Antibody variants against a bacterial YdeI/OmpD-associated family protein

A tryptophan in a proline-rich loop marks one edge of the site on this YdeI/OmpD-associated family protein, and helices bearing several glutamates supply much of the rest. All structures and outcomes here come from computation, not from experiment.

Target: MPGNVKAALAKRELMETFRARPDYQQNDYLKWIALAVGPAAKDKRLQQMLEELETGGLFKGEPWTPPTPVTRATSKP

Starting Fv: VH: EVKLLESGPGLVQPSQTLSLTCTVSGFSLTEYAVSWVRQPPGKGLEWIAAIYPLGLTVYNSALKSRLSINRDTSKSQVFLKMNSLQTEDTAIYFCTRRQYGGGLEYWGPGTMVTVSS VL: DIQMTQSPPSLSASLGDKVTITCQASQDINKFLAWYQQKPGKAPRQLIRYASRLELGTPSRFSGSGSGRDFSFSISNVASEDIASYYCLQYFGLFTFGAGTKLEIK

Backbone model:
Amino acid sequence: MPGNVKAALAKRELMETFRARPDYQQNDYLKWIALAVGPAAKDKRLQQMLEELETGGLFKGEPWTPPTPVTRATSKP
Amino acid sequence: EVKLLESGPGLVQPSQTLSLTCTVSGFSLTEYAVSWVRQPPGKGLEWIAAIYPLGLTVYNSALKSRLSINRDTSKSQVFLKMNSLQTEDTAIYFCTRRQYGGGLEYWGPGTMVTVSS
Amino acid sequence: DIQMTQSPPSLSASLGDKVTITCQASQDINKFLAWYQQKPGKAPRQLIRYASRLELGTPSRFSGSGSGRDFSFSISNVASEDIASYYCLQYFGLFTFGAGTKLEIK
Repeated sequence: MPGNVKAALAKRELMETFRARPDYQQNDYLKWIALAVGPAAKDKRLQQMLEELETGGLFKGEPWTPPTPVTRATSKP
Repeated sequence: EVKLLESGPGLVQPSQTLSLTCTVSGFSLTEYAVSWVRQPPGKGLEWIAAIYPLGLTVYNSALKSRLSINRDTSKSQVFLKMNSLQTEDTAIYFCTRRQYGGGLEYWGPGTMVTVSS
Repeated sequence: DIQMTQSPPSLSASLGDKVTITCQASQDINKFLAWYQQKPGKAPRQLIRYASRLELGTPSRFSGSGSGRDFSFSISNVASEDIASYYCLQYFGLFTFGAGTKLEIK
């Protein structure tokens, strides 16, 4: 994790929130920020990640919710 | 010192639109999210809407079709509109500021809204 | 949406008792749960965040525990100033309060 991303998460107290996301989202957020061309684009993606983590309902602009707990996995209501 | 203060019409008629204002001080709306939470008399708390530092708005899914939240960051004001009021919308309406790493840390005193013919 | 089931809806306790209130989430919310106290005619006060982390100024006789879907809030050595309604709030997704628990002292 880049130092500026770590510092931003810590400042907003979002490190636990970030680590509570699925591993693929954690990795994809970091890659997505790193692949942005130039410091302004990187910062825009960083700020978007922070807001999405804070709301809890988005992943890179798409709706996301935690999965429903799986019990007796094949049963449907 | 962080303060939030709600203002609203008090008494409104069914089918009308509610307009509420939250005036904040001691923080910037570009740094902290502000939520609206309501409480019908004798009942529990219901979160209804929030606006986040970059302007993202989120709504309680059951109320979303009737709600709009906006702000004027230069005036330190957050606005809530709720269309098609009914008597069940009678409640105290609070504005509240989200804390980093937690829930809703600072609350206004609330403003009573009564929906009655 | 994440549903929060809080119980009991009301409690009656004697001074010095220990009381426990529970909240159950419909989905895994990790530890992103807060507990609130609301005294009559007042705005709510957050006592606990992150399931068990006491806010500054919260007396140590208040405690919280749990993770995932099942959470508990306890008051040890209940005092007269604890007469209030108590609510859980999940903040992992869009906010949802529990229905509340009214505590009375007999």

Antibody residues are labelled HC (heavy chain) or LC (light chain) and numbered sequentially along each chain; unlabelled residues belong to the target. Initially, HC CDR-H2 lies against the helix carrying E51, E54 and T55, while CDR-H3 reaches R12 and E13. LC CDR-L1 covers E16, T17 and A20, and CDR-L3 meets the loop at W64 and P66. This Fv is the first lead.

Variant 1 combines HC Y100->E with LC L94->Y. The old tyrosine, in CDR-H3, rests on R12 and E13; the leucine, in CDR-L3, grazes T55. The pair underperforms badly in silico. LC Y94 gains a backbone hydrogen bond with T55 and packs against T55 and G57, but HC E100 keeps only R12, and light-chain contacts with A20, W64 and P69 disappear. An acid may be a poor neighbour for E13.

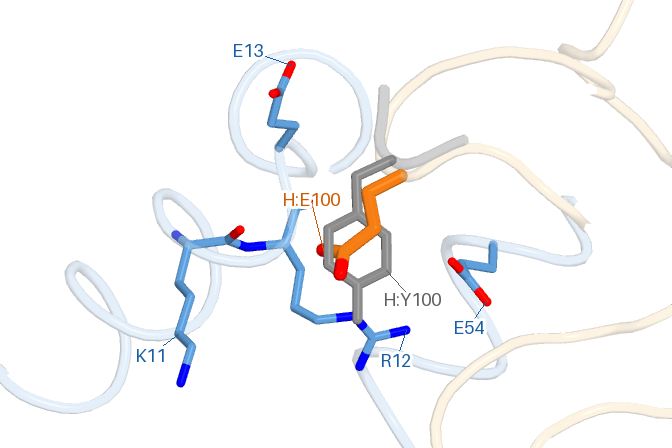
HC Y100->E near R12 and E13, with the old side chain gray, the new one orange and target residues blue. In every panel, a dashed line is a polar contact in that particular model; the text follows the consensus of the predictions, so the two can differ.

Variant 2 makes HC Y100->D and LC L94->Y, replacing the same contacts. It also underperforms, though less severely. HC D100 forms a salt bridge with R12, which may explain its edge over glutamate, but E13 is uncovered and HC L56 loses E51 and T55.

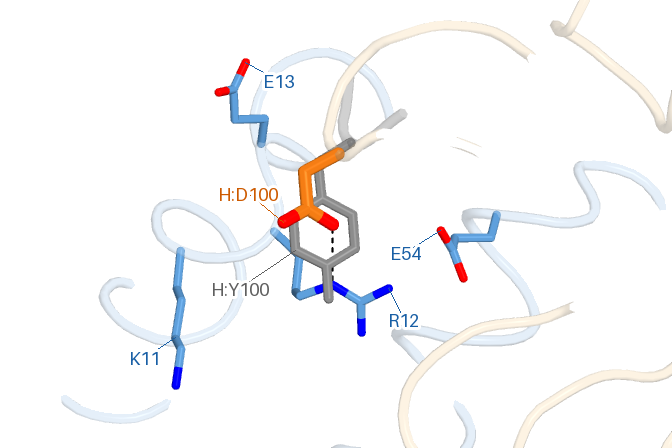
HC Y100->D near R12 and E13.

Variant 3 pairs HC Y100->E with LC G93->Y, at a CDR-L3 glycine that only brushes T55 and G56. In silico, it falls far below the current lead. LC Y93 spreads over G56, G57, T65 and P66, and HC E100 bridges to R12. Ion pairing apparently cannot offset the lost packing on R12, E13, A20, W64 and P69.

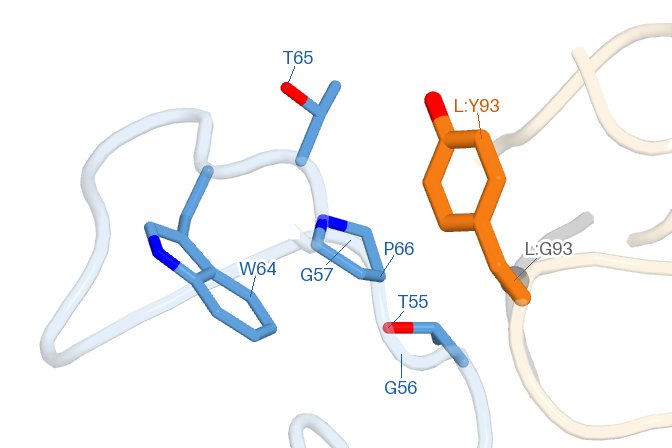
LC G93->Y beside G56, G57, T65 and P66.

Variant 4 introduces HC G55->S and HC G101->K. The first glycine skims E51, the second R12 and E13. The result underperforms heavily, and no reliable binding pose emerges. Either loop may need glycine's small size or flexibility, but there are no contacts to judge by.

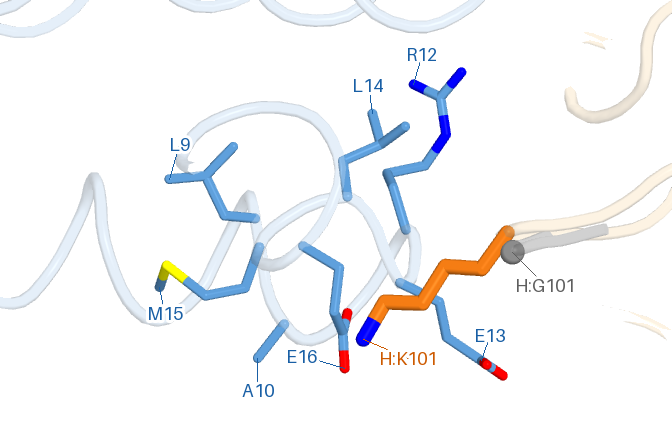
HC G101->K, overlaid on the lead's pose near R12, E13 and E16.

Variant 5 carries HC Q99->G, HC Y100->D, HC E105->G and LC G93->F. Of the old residues, only HC Y100 makes firm contact, with R12 and E13. This set underperforms by a wide margin. LC F93 covers G56, G57, T65 and P66, but HC D100 hardly reaches the target. HC R98 swaps its hydrogen bond to the E54 backbone for a salt bridge, and two added glycines may loosen CDR-H3.

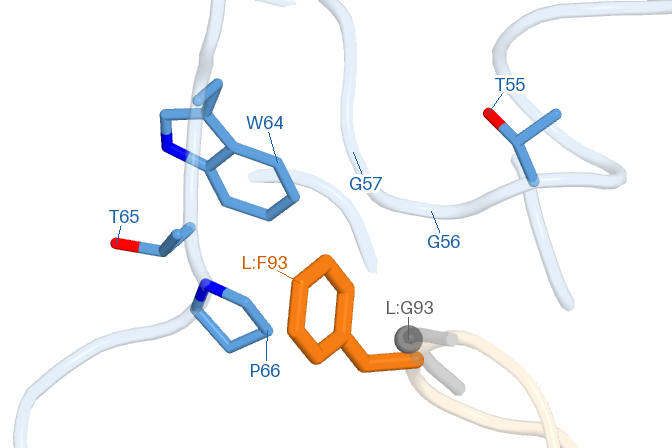
LC G93->F beside G56, G57, T65 and P66.

Variant 6 makes HC G55->L, HC L56->F, HC R98->N and LC L94->F. In the current lead, HC G55 skims E51, HC L56 lies on E51, T55 and L58, HC R98 bonds to the E54 backbone, and LC L94 grazes T55. The combination underperforms in silico. HC L55 and LC F94 gain backbone hydrogen bonds with E51 and T55 respectively, but HC F56 and HC N98 make no lasting contact, probably the larger effect.

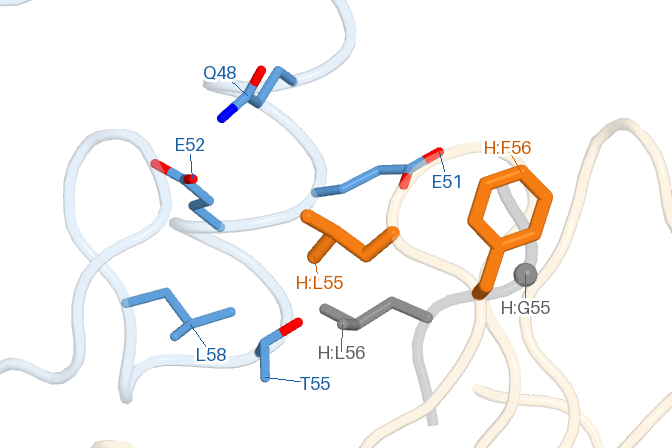
HC L56->F and HC G55->L near E51, T55 and L58.

Variant 7 brings LC N30->M, LC F32->R, LC F92->M and LC L94->I. All but the leucine touch A20; LC F32 also covers E16 and T17, and LC F92 covers W64 and P66. Here too the variant underperforms. The pose shifts: LC M30 takes over E16 and T17, LC R32 bonds to the E13 backbone, and the other two make little or no contact. The two rings may have been holding the light chain in place.

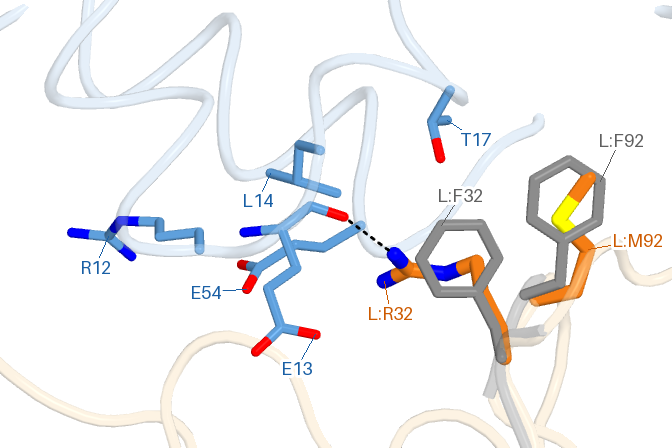
LC F32->R and LC F92->M near E13, T17 and E54, with the old binder overlaid on the new pose.

Variant 8 joins HC L56->F to HC Y100->M, replacing packing on E51, T55 and L58 and on R12 and E13. The current lead outperforms it in silico. HC F56 trades T55 for Q48, HC M100 merely brushes E54, and light-chain contacts with A20 and P69 are lost. Even an uncharged side chain seems a poor substitute for the tyrosine, though neither mutation is isolated.

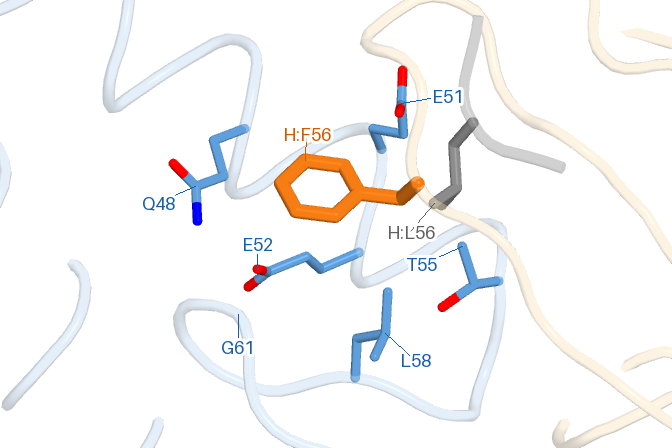
HC L56->F near Q48, E51 and L58.

Variant 9 makes LC Q27->T and LC G93->M. The CDR-L1 glutamine lightly touches P66 through P69, and the glycine brushes T55 and G56. This pair outperforms in silico and becomes the current lead. LC M93 packs against G56, G57 and P66, while new backbone hydrogen bonds link LC L94 to T55 and HC L56 to E51. LC N30 loosens from A20 and LC F92 leaves W64. Since LC T27 stays peripheral, filling space beside the target's glycines is the likelier benefit.

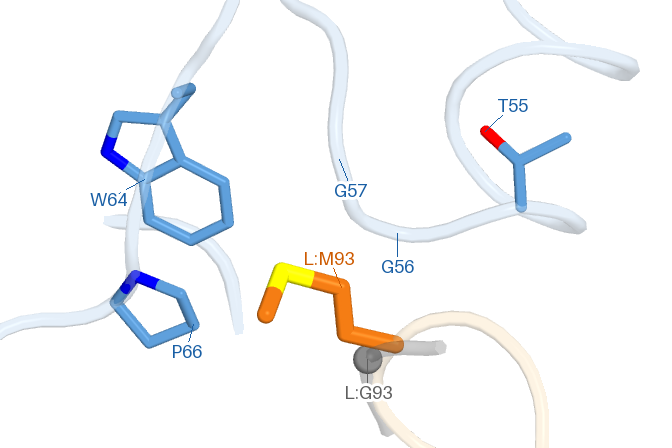
LC G93->M beside G56, G57 and P66.

Variant 10 is LC N30->H alone, at a residue now only grazing A20. It outperforms the current lead and replaces it. Histidine restores packing on A20, probably because its flat ring covers the alanine methyl better than a small amide does.

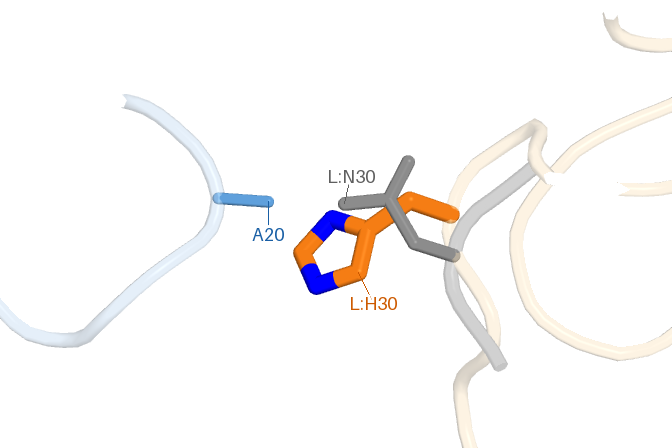
LC N30->H beside A20.

Variant 11 combines HC L56->T, LC T27->Q, LC M93->Q and LC L94->F. HC L56 bonds through its backbone to E51 and lies on E51, T55 and L58; LC T27 has no lasting contact; LC M93 covers G56, G57, T65 and P66; LC L94 has its backbone bond to T55. In silico the set outperforms, and all four mutations are carried forward. HC T56 gives up T55 and L58 but adds a side-chain hydrogen bond to E51. LC Q93 bonds to the G56 and W64 backbones, LC F94 adds packing on T55 and G57, and the restored LC Q27 stays marginal. Polar groups meeting a carboxylate and exposed backbone plausibly help, but the credit is shared.

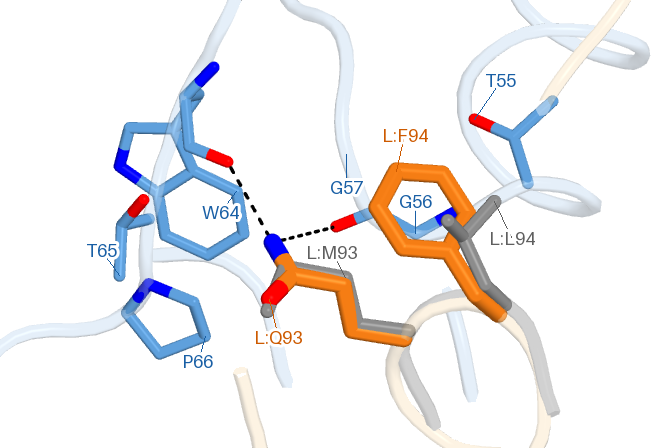
LC M93->Q and LC L94->F beside T55, G56, G57 and W64.

Variant 12 makes LC F94->Y, at the ring lying on T55 and G57. It performs about level with the current lead, which stays. The contacts are unchanged, suggesting that the hydroxyl adds nothing.

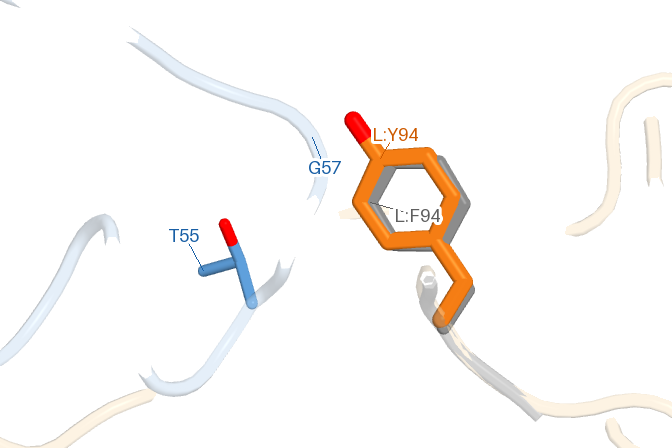
LC F94->Y beside T55 and G57.

Variant 13 carries HC L54->E, LC D28->E, LC Q93->D and LC F94->Y. HC L54 packs on Q47 and E51, LC D28 skims P69, LC Q93 bonds to G56 and W64, and LC F94 covers T55 and G57. It underperforms sharply, without a dependable pose. Possible causes are an acid beside E51 and an aspartate unable to donate glutamine's hydrogen bonds.

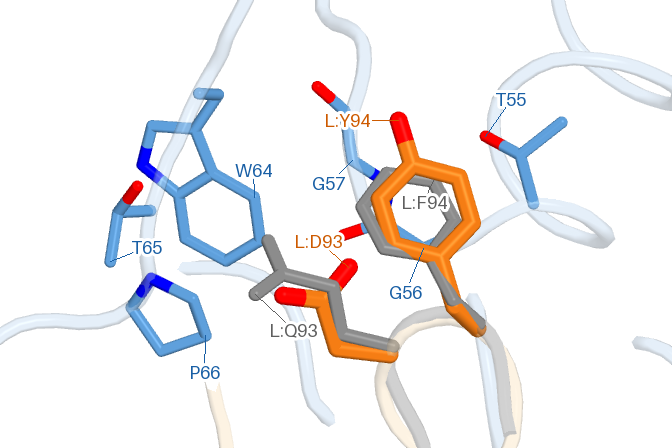
LC Q93->D and LC F94->Y, overlaid on the lead's pose near T55, G56, G57 and W64.

Variant 14 introduces HC P53->G, HC G55->A, HC T56->D and LC F92->Y. The proline brushes R12, E51 and E54, the glycine skims E51, the threonine bonds to E51, and the phenylalanine rests on P66. Together they underperform by a long way in silico. HC G53 gains a backbone bond to E51 and LC Y92 keeps P66, but HC D56 puts a negative charge next to E51, making repulsion the main suspect.

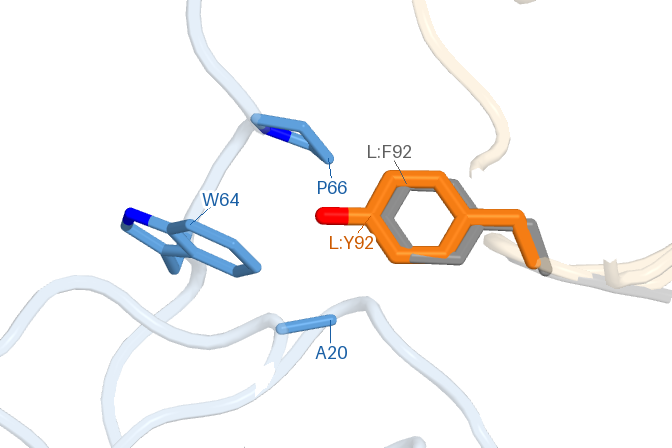
LC F92->Y near A20, W64 and P66.

Variant 15 makes HC L54->T, HC G55->Y, HC Y100->Q and LC Q27->E. HC L54 covers Q47 and E51, HC Y100 covers R12 and E13, and the other two touch only lightly. The current lead far outperforms it. HC T54 adds a hydrogen bond to E51 but loses Q47, HC Q100 keeps only R12, and HC T56 loses its packing and backbone bond to E51. HC Y55, itself out of contact, may distort the loop.

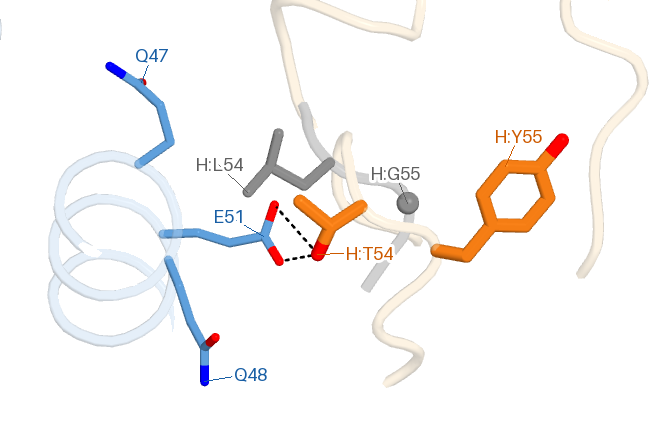
HC L54->T and HC G55->Y near Q47, Q48 and E51.

Variant 16 pairs HC A33->L, in CDR-H1, with HC P53->I. Both old residues brush E54, and the proline also brushes R12 and E51. The variant underperforms in silico. HC L33 packs on E54 and HC I53 gains a backbone bond to E51, so the contacts do not explain the drop.

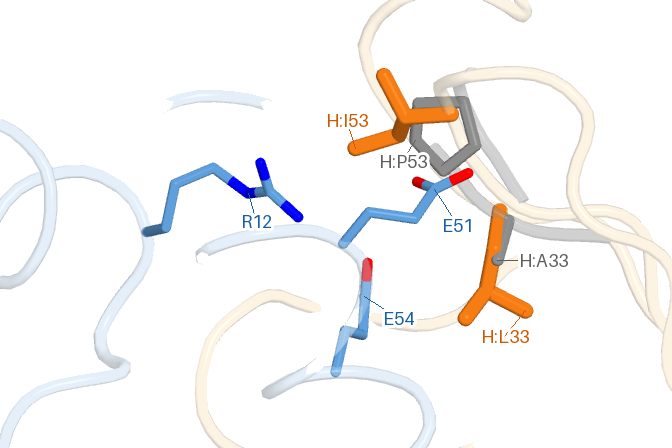
HC P53->I and HC A33->L near R12, E51 and E54.

Variant 11 is the best design overall, differing from the start by HC L56->T, LC N30->H, LC G93->Q and LC L94->F. It far outperforms the start in silico, with a confidently predicted interface.

Final Fv: VH: EVKLLESGPGLVQPSQTLSLTCTVSGFSLTEYAVSWVRQPPGKGLEWIAAIYPLGTTVYNSALKSRLSINRDTSKSQVFLKMNSLQTEDTAIYFCTRRQYGGGLEYWGPGTMVTVSS VL: DIQMTQSPPSLSASLGDKVTITCQASQDIHKFLAWYQQKPGKAPRQLIRYASRLELGTPSRFSGSGSGRDFSFSISNVASEDIASYYCLQYFQFFTFGAGTKLEIK

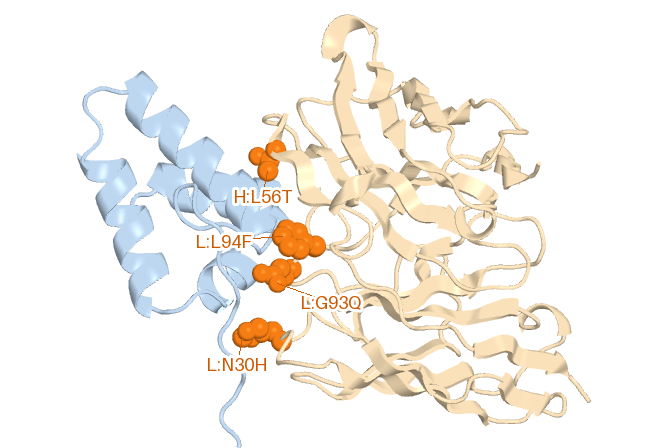
The final complex, with the target pale blue, the binder pale orange and side chains that differ from the start as orange spheres.

On the acidic helix, the predictions favor hydrogen-bond donors for E51, from HC T56 and the backbone of HC L54, with HC Y52 packing alongside and HC R98 pairing with E54. At the other helix and its adjoining loop, they favor rings: HC Y100 on R12 and E13, LC F32 and LC Y50 on E16, and LC H30 on A20, with LC R49 and LC R53 balancing the charge of E13. From T55 to P66, they favor a glutamine at LC 93 to bond exposed backbone, phenylalanine or tyrosine at LC 94, and LC F92 on P66. They disfavor acids near E51, replacing HC Y100 or the glycines at HC 55 and HC 101, and removing the aromatics at LC 32 and LC 92, although each of these was tested only alongside other mutations.